Student: The target is a ferritin-like diiron domain-containing protein from Oxalobacter, with this sequence: MDIKGTKTEKNIIEAFINETQSALIYDYAAYRADVEGHNEIITKLRSSAAIRRGHAMGNMQLLQKNPLTDLSTNITRLNLQSAIATATRLYHDVYPKMAEIAREENLDDIANWFETLAKAERMEAKLYEEALKTLLD

The starting design is a 69-residue minibinder: RLREYYRRQARRKLKEFNKAFDEFEEAMDRARAAGGPFTDDQKDEDKGLYSQLIDLVDIIWGLLGEVFN

The predicted pose of the binder on its target:
């Protein structure tokens, strides 16, 4: 069944984005509840996050492609290529620009954070490049 | 006072992260310069450095949370 170019394809992507965002926001809220000692709330938030991750996985299964790279998600080689492309854009373009802007605004701690994220993404890209070489061997 | 303590700890951990990142980069460069497939020892070293860097990211993130709290 081909959903390419349909309004339903757009809706599946939007649903995936909404569910992944909610899952991470609920996980962050659980972290704060843990810090504050609200143990019963921690469990509820983590359960909700897990449910949202399941919904997101279902949406990816319908979409069957990476919405950022347009590559199929059904093949490990293509998923590694998508991961490398994404990490490379983040470490080379996105996070360095964000860090530059943060420094211009005198938000040095946030700029340092963006630079740290850029280095983490560069590390990820290099590790996935080696994994891809191993897979192709 | 407390914010400044956490800011100093975050900057100290940032220095540790940058040092470990430089070590990761050097290890990767050595492995690639040697040619051929990575050995099991090289893969294990890379995994160890990766785990250390991820742990440091988590520590830095937590410390910055106390700074902006």

How does it sit on the target?

Tutor: It lays two helices against a helical surface. On binder helix 1, Arg7 and Arg11 pair with target Asp109, while Phe17, Phe21 and Phe24 follow the target from Thr116 to Leu127, and the binder's Glu25 and Arg32 add salt bridges. Helix 2 covers target Met123 and Trp113. All structures and changes in binding here are computed predictions, with no measurement behind them.

Student: Call the best design so far the parent. What does p.Gly62Lys do in helix 2?

Tutor: This candidate is predicted to bind far more tightly and becomes the parent. Glycine only grazes target Tyr31, whereas lysine rests against it. The long side chain probably covers the ring better, and replacing a flexible glycine may also steady the helix.

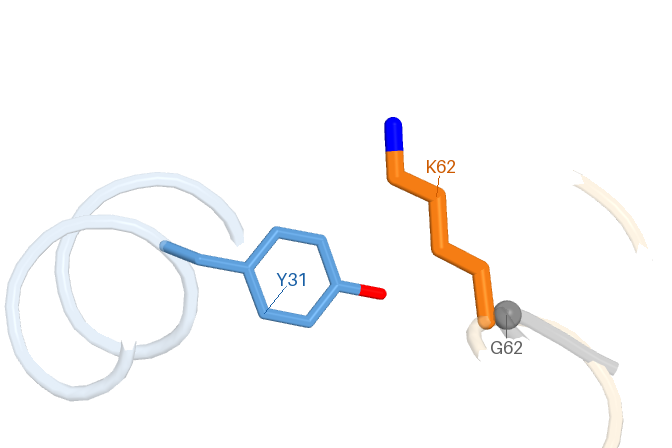
The swap p.Gly62Lys beside target Tyr31, with the old side chain gray, the new one orange and target residues blue. These views use one predicted model apiece and draw its polar contacts as dashes; some don't hold up in repeat predictions, and the text doesn't count them.

Student: And p.Lys62Trp at the same position?

Tutor: It ranks far lower, so Lys62 stays. Tryptophan also lies against target Tyr31, so the contacts don't explain the drop. A rigid, bulky ring may be harder to accommodate here than a flexible chain.

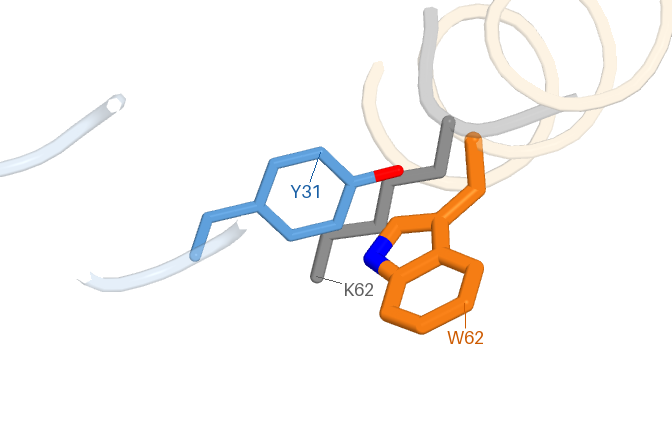
The swap p.Lys62Trp beside target Tyr31.

Student: What about p.Phe68Tyr, at the end of helix 2?

Tutor: That is a far poorer predicted binder. The ring trades its contact with target Ile110 for one with Asp109, and distant binder Arg32 loses its salt bridge to target Glu130. The added hydroxyl plausibly draws the ring away from a hydrophobic partner that suits it.

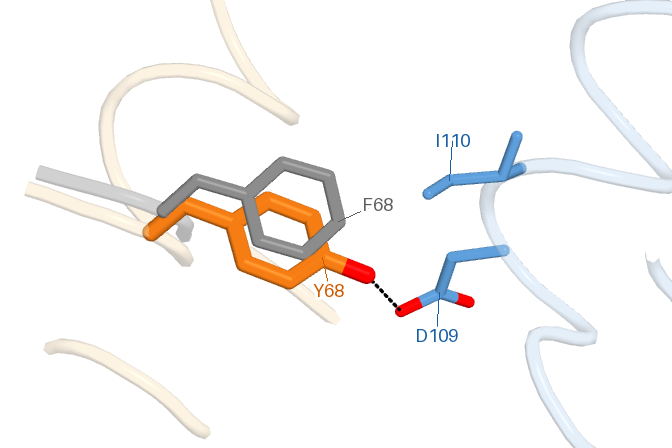
The swap p.Phe68Tyr with target Asp109 and Ile110.

Student: Suppose p.Phe38Tyr in the loop comes with p.Tyr50Trp in helix 2.

Tutor: The pair comes out far behind in the prediction. Tyr38 still meets target Glu130. Trp50 stays against target Met123 and Leu127 but lacks tyrosine's hydrogen bond to Glu124, and binder Arg32 loses its bridges to target Glu129 and Glu130. Those polar losses may matter, though neither swap can be blamed alone.

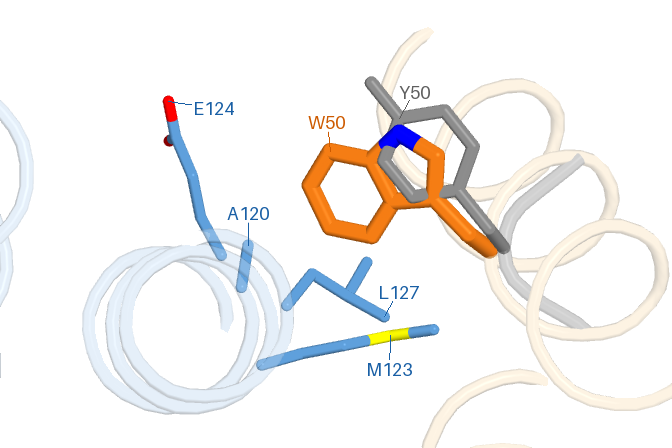
The swap p.Tyr50Trp among target Ala120, Met123, Glu124 and Leu127.

Student: How does p.Met28Ile fare in helix 1?

Tutor: It ranks about level with the parent, which is kept. Methionine lies along target Lys126 and Glu130, while the shorter, branched isoleucine just brushes Lys126. Methionine's full reach seems dispensable, at least with a hydrophobic replacement.

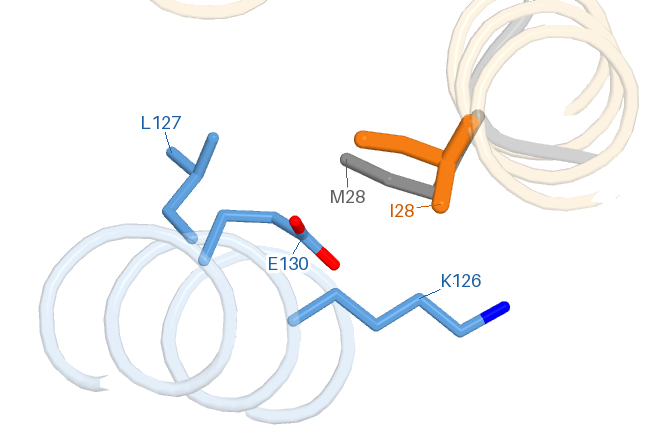
The swap p.Met28Ile near target Lys126, Leu127 and Glu130.

Student: What happens with p.Phe38Asp and p.Leu53Gln together?

Tutor: The candidate is far inferior by the score. In the parent, Phe38 leans on target Glu130 and Leu53 on target Met123. The variant cannot be placed reliably, so its contacts are unknown. An acid near a glutamate, or a polar amide against methionine, could each be unfavorable.

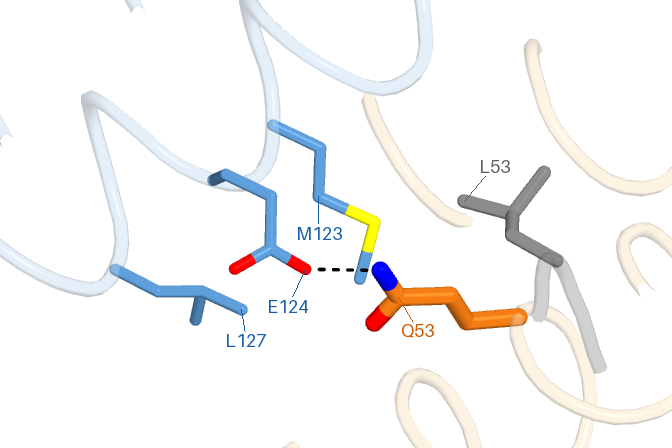
The swap p.Leu53Gln with target Met123, Glu124 and Leu127.

Student: And p.Tyr50Arg by itself?

Tutor: It is a better predicted binder, and Arg50 is carried forward. Arginine preserves the packing against target Met123 and Leu127 while turning the hydrogen bond with Glu124 into a salt bridge. Binder Asp46 also gains contact with target Leu127. A hydrocarbon stem with a positive tip appears well matched to a greasy patch bordered by an acid.

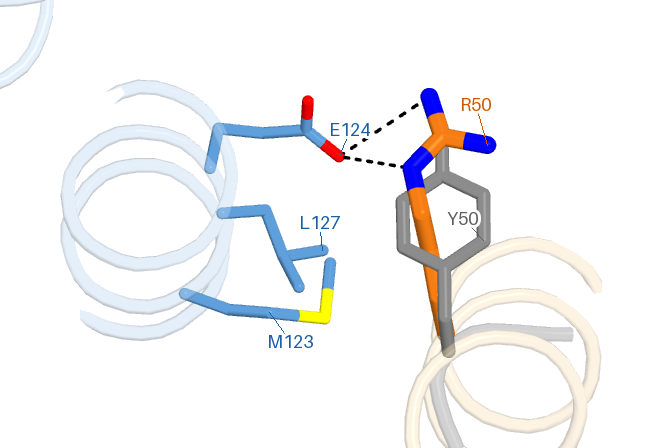
The swap p.Tyr50Arg with target Met123, Glu124 and Leu127.

Student: Back on helix 1, what of p.Phe21Ile with p.Glu25Asp?

Tutor: Predicted binding is far weaker. The parent's Phe21 rests on target Lys119 and Arg122, and its Glu25 bridges to target Arg122 and Lys126. No dependable arrangement emerges for the variant. Both swaps keep the broad chemistry but shorten the side chain, so lost reach is a possible cause.

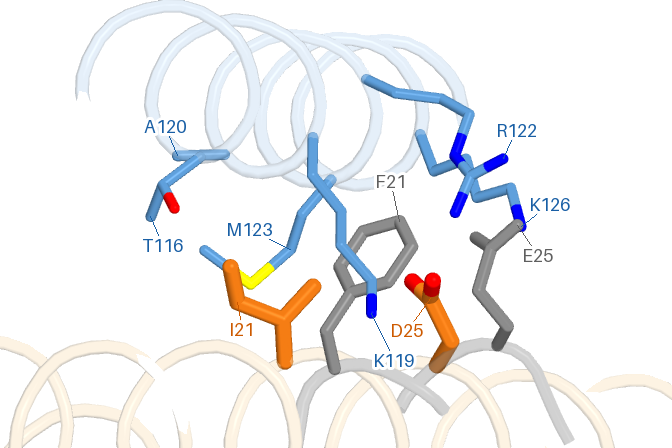
The swaps p.Phe21Ile and p.Glu25Asp near target Lys119, Arg122, Met123 and Lys126.

Student: What does p.Asp58Pro do?

Tutor: It ranks lower than the parent. Neither residue has a lasting contact with the target, so the interface offers no direct explanation. Position 58 lies within binder helix 2, where proline, lacking a backbone amide hydrogen, could disturb the helix that presents Val57 and Trp61.

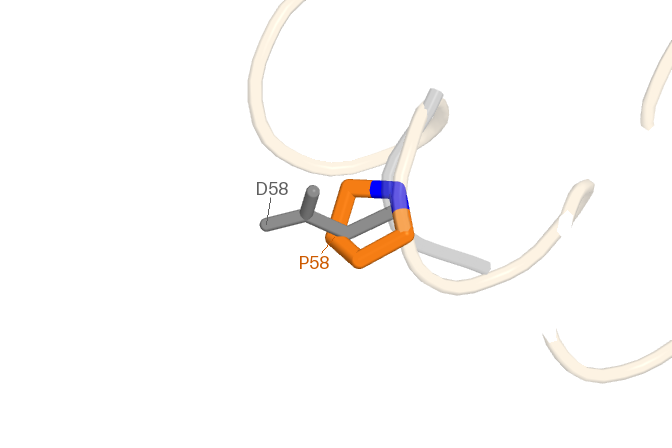
The swap p.Asp58Pro, with no target residue near enough to draw.

Student: How about p.Asn18Asp plus p.Arg32Asn, both in helix 1?

Tutor: Together they make a far poorer predicted binder. Asp18 replaces a hydrogen bond to target Lys119 with a salt bridge, but Asn32 gives up arginine's bridges to target Glu129 and Glu130 and finds no steady partner. That loss may outweigh the gain, although the swaps aren't separated.

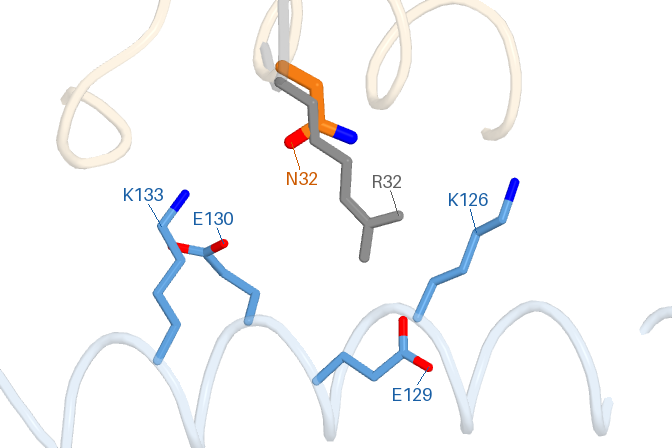
The swap p.Arg32Asn with target Lys126, Glu129, Glu130 and Lys133.

Student: And p.Ala10Ser with p.Arg30Lys?

Tutor: This candidate comes out far behind in the prediction. Neither helix 1 position steadily touches the target in the parent, and the variant's placement is uncertain, so contacts leave the result unexplained. Serine favors helices less than alanine does, but that is only a guess at the cause.

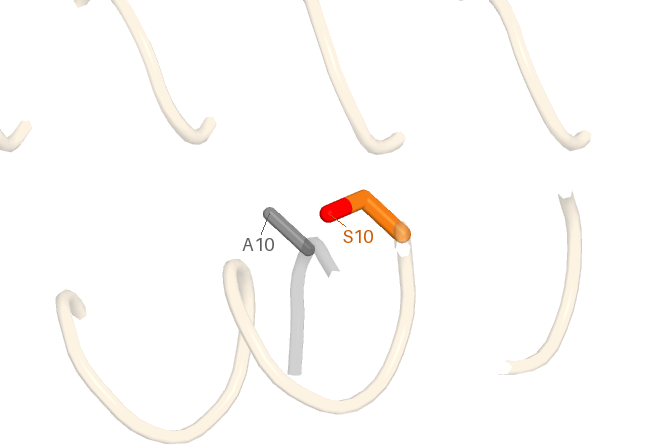
The swap p.Ala10Ser, with no target residue close enough to show.

Student: What does p.Met28Asn give?

Tutor: It is predicted to bind more weakly. Asparagine keeps contact with target Lys126 but not Glu130. Binder Asp29 and Arg32 gain interactions with that lysine, yet binder Phe24 and Asp46 both lose target Leu127. Since isoleucine is tolerated, a hydrophobic residue here may help maintain the neighboring packing.

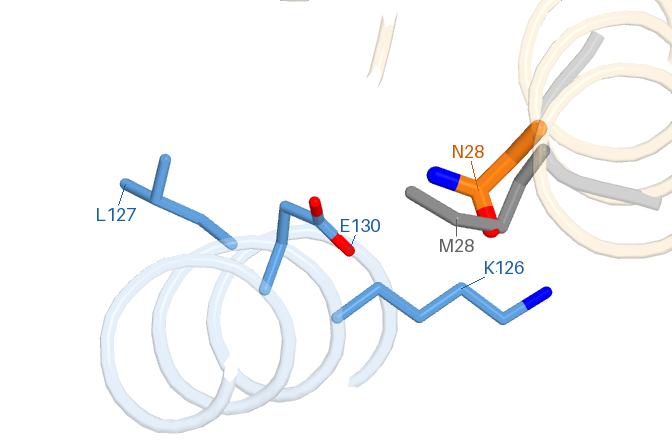
The swap p.Met28Asn near target Lys126, Leu127 and Glu130.

Student: How does p.Phe21Asp compare with the parent?

Tutor: By the score, it is far inferior. Aspartate forms a salt bridge with target Arg122, but the ring's packing against Lys119 and Arg122 disappears, and binder Phe24 loses target Lys126. These basic residues have long hydrocarbon stems, and covering them seems worth more here than pairing with a charge.

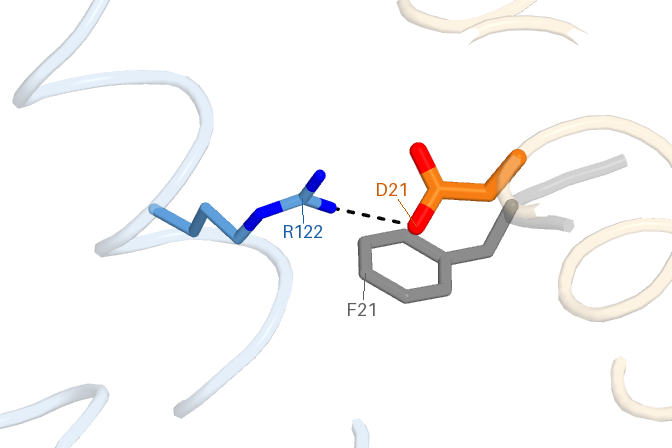
The swap p.Phe21Asp beside target Arg122, with the old binder laid onto the new pose.

Student: What about p.Arg7Lys combined with p.Phe24Leu?

Tutor: That combination ranks far lower. In the parent, Arg7 lies against target Asp109 and pairs with its charge, while Phe24 spans target Met123, Lys126 and Leu127. The variant has no trustworthy placement. Either arginine's broad charged tip or the ring's wide surface might be hard to replace, however conservative the swaps look.

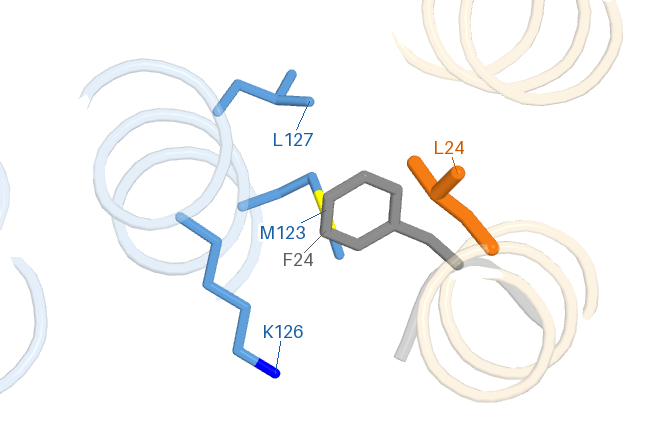
The swap p.Phe24Leu with target Met123, Lys126 and Leu127.

Student: And p.Arg12Lys with p.Leu14Ile, also in helix 1?

Tutor: Predicted binding is essentially unchanged, and the parent stays. Position 12 has no steady target partner either way. Leu14 sits against target Asn112, whereas Ile14 only skims Asn112 and Thr116, and binder Leu64 loses target Asp109. Those contacts appear to contribute little.

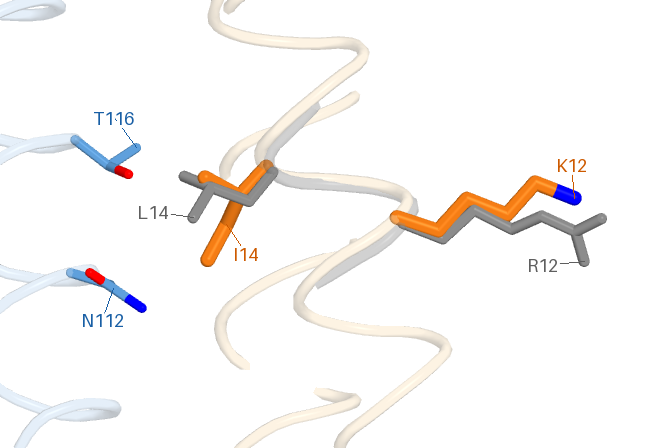
The swaps p.Leu14Ile and p.Arg12Lys, with target Asn112 and Thr116.

Student: What follows from p.Phe17His and p.Leu64His, one on each helix?

Tutor: The candidate is predicted to bind far more weakly. The parent's Phe17 covers target Thr116 and Lys119, and its Leu64 meets target Asp109 and Trp113. The variant's position is too uncertain to assign contacts. Histidine may be too polar for one or both sites.

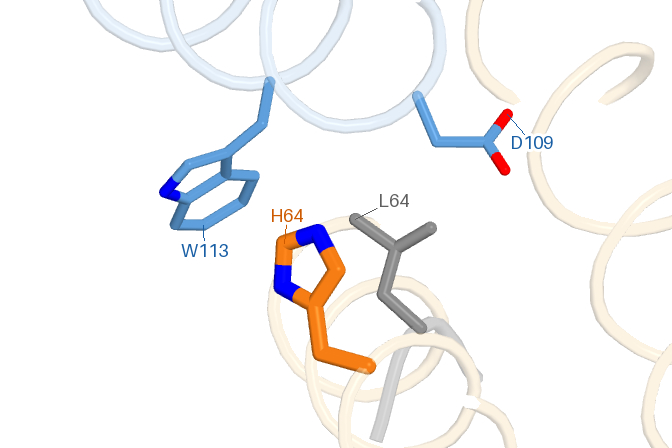
The swap p.Leu64His near target Asp109 and Trp113, with the variant laid onto the earlier design's pose.

Student: How do p.Leu14Val and p.Lys47Met do together?

Tutor: They come out ahead in the prediction, and both enter the parent. Val14 leaves target Asn112 and lightly touches Thr116, while binder Leu64 loses target Asp109. In helix 2, Met47 settles against target Leu127, where lysine has no steady contact. That hydrophobic contact could explain the gain, but neither swap is tested alone.

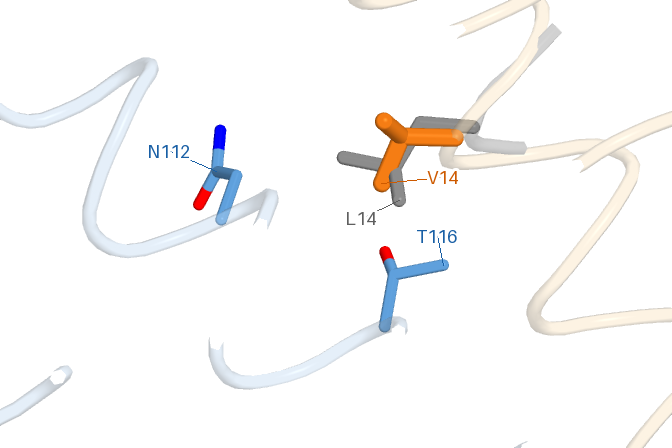
The swap p.Leu14Val with target Asn112 and Thr116.

Student: What about p.Arg7Gly alongside p.Phe38Met?

Tutor: This is a poorer predicted binder, so neither is kept. Gly7 loses arginine's packing and salt bridge with target Asp109, while Met38 retains the loop's contact with target Glu130. The missing bridge or a looser helix may be responsible, though removing the loop's ring could contribute.

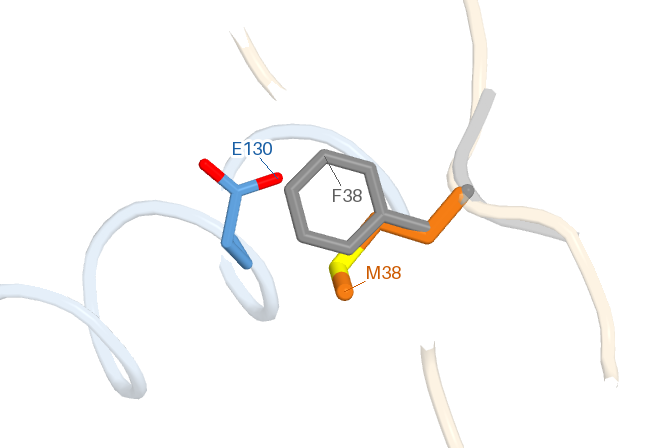
The swap p.Phe38Met beside target Glu130.

Student: And p.Ala20Ile in helix 1 with p.Asp46Ile in helix 2?

Tutor: The candidate is superior by the score and becomes the parent. Position 20 has no steady target contact before or after, and Ile46 touches target Leu127 more lightly than aspartate does. Binder Arg32 gains a hydrogen bond to the backbone of target Lys126, while binder Met28 and Met47 lose target Glu130 and Leu127, respectively. These mixed changes don't clearly explain the gain; better packing within the binder is one possibility.

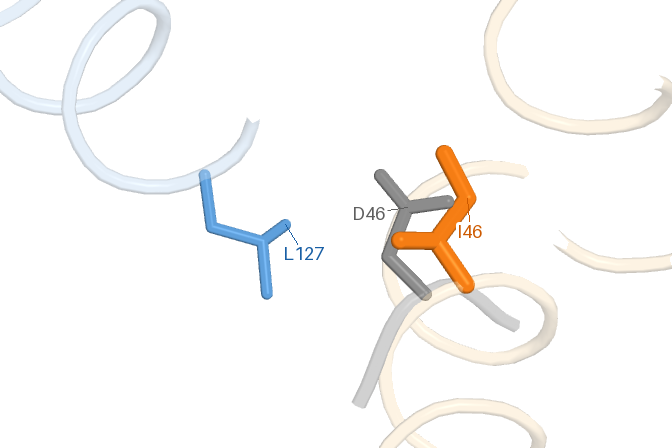
The swap p.Asp46Ile beside target Leu127.

Student: Which design is best overall?

Tutor: That one, which ranks far higher than the start and has a confidently predicted interface. It carries p.Leu14Val, p.Ala20Ile, p.Asp46Ile, p.Lys47Met, p.Tyr50Arg and p.Gly62Lys.

Its sequence is: RLREYYRRQARRKVKEFNKIFDEFEEAMDRARAAGGPFTDDQKDEIMGLRSQLIDLVDIIWKLLGEVFN

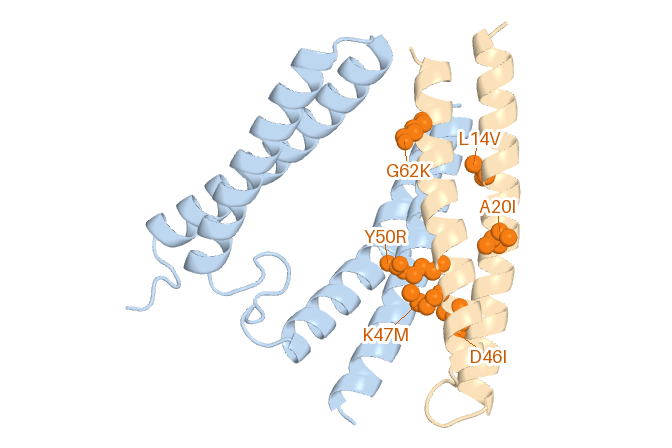
The whole final complex, with the target pale blue, the binder pale orange and side chains that differ from the start as orange spheres.

Student: So what does this target want from a binder?

Tutor: The predictions favor hydrophobic packing bordered by long, charged side chains. The clearest evidence, from single swaps, supports binder Lys62 against target Tyr31, Arg50 across target Met123, Glu124 and Leu127, Phe21 over target Lys119 and Arg122, and Phe68 on target Ile110. Binder position 28 accepts methionine or isoleucine better than asparagine.

Paired swaps suggest, less firmly, keeping the binder's Phe17, Phe24, Phe38, Leu53 and Leu64 for packing, Arg7 and Arg32 for the target's acids at either end, and Glu25 for target Arg122 and Lys126. Binder Val57, Ile60 and Trp61 cover target Trp113 but are never varied, while binder position 14 seems to tolerate several aliphatic residues.

The predictions disfavor proline within helix 2, tryptophan at binder position 62, tyrosine at 68, and trading hydrophobic packing for a short polar side chain, even when it brings a new salt bridge.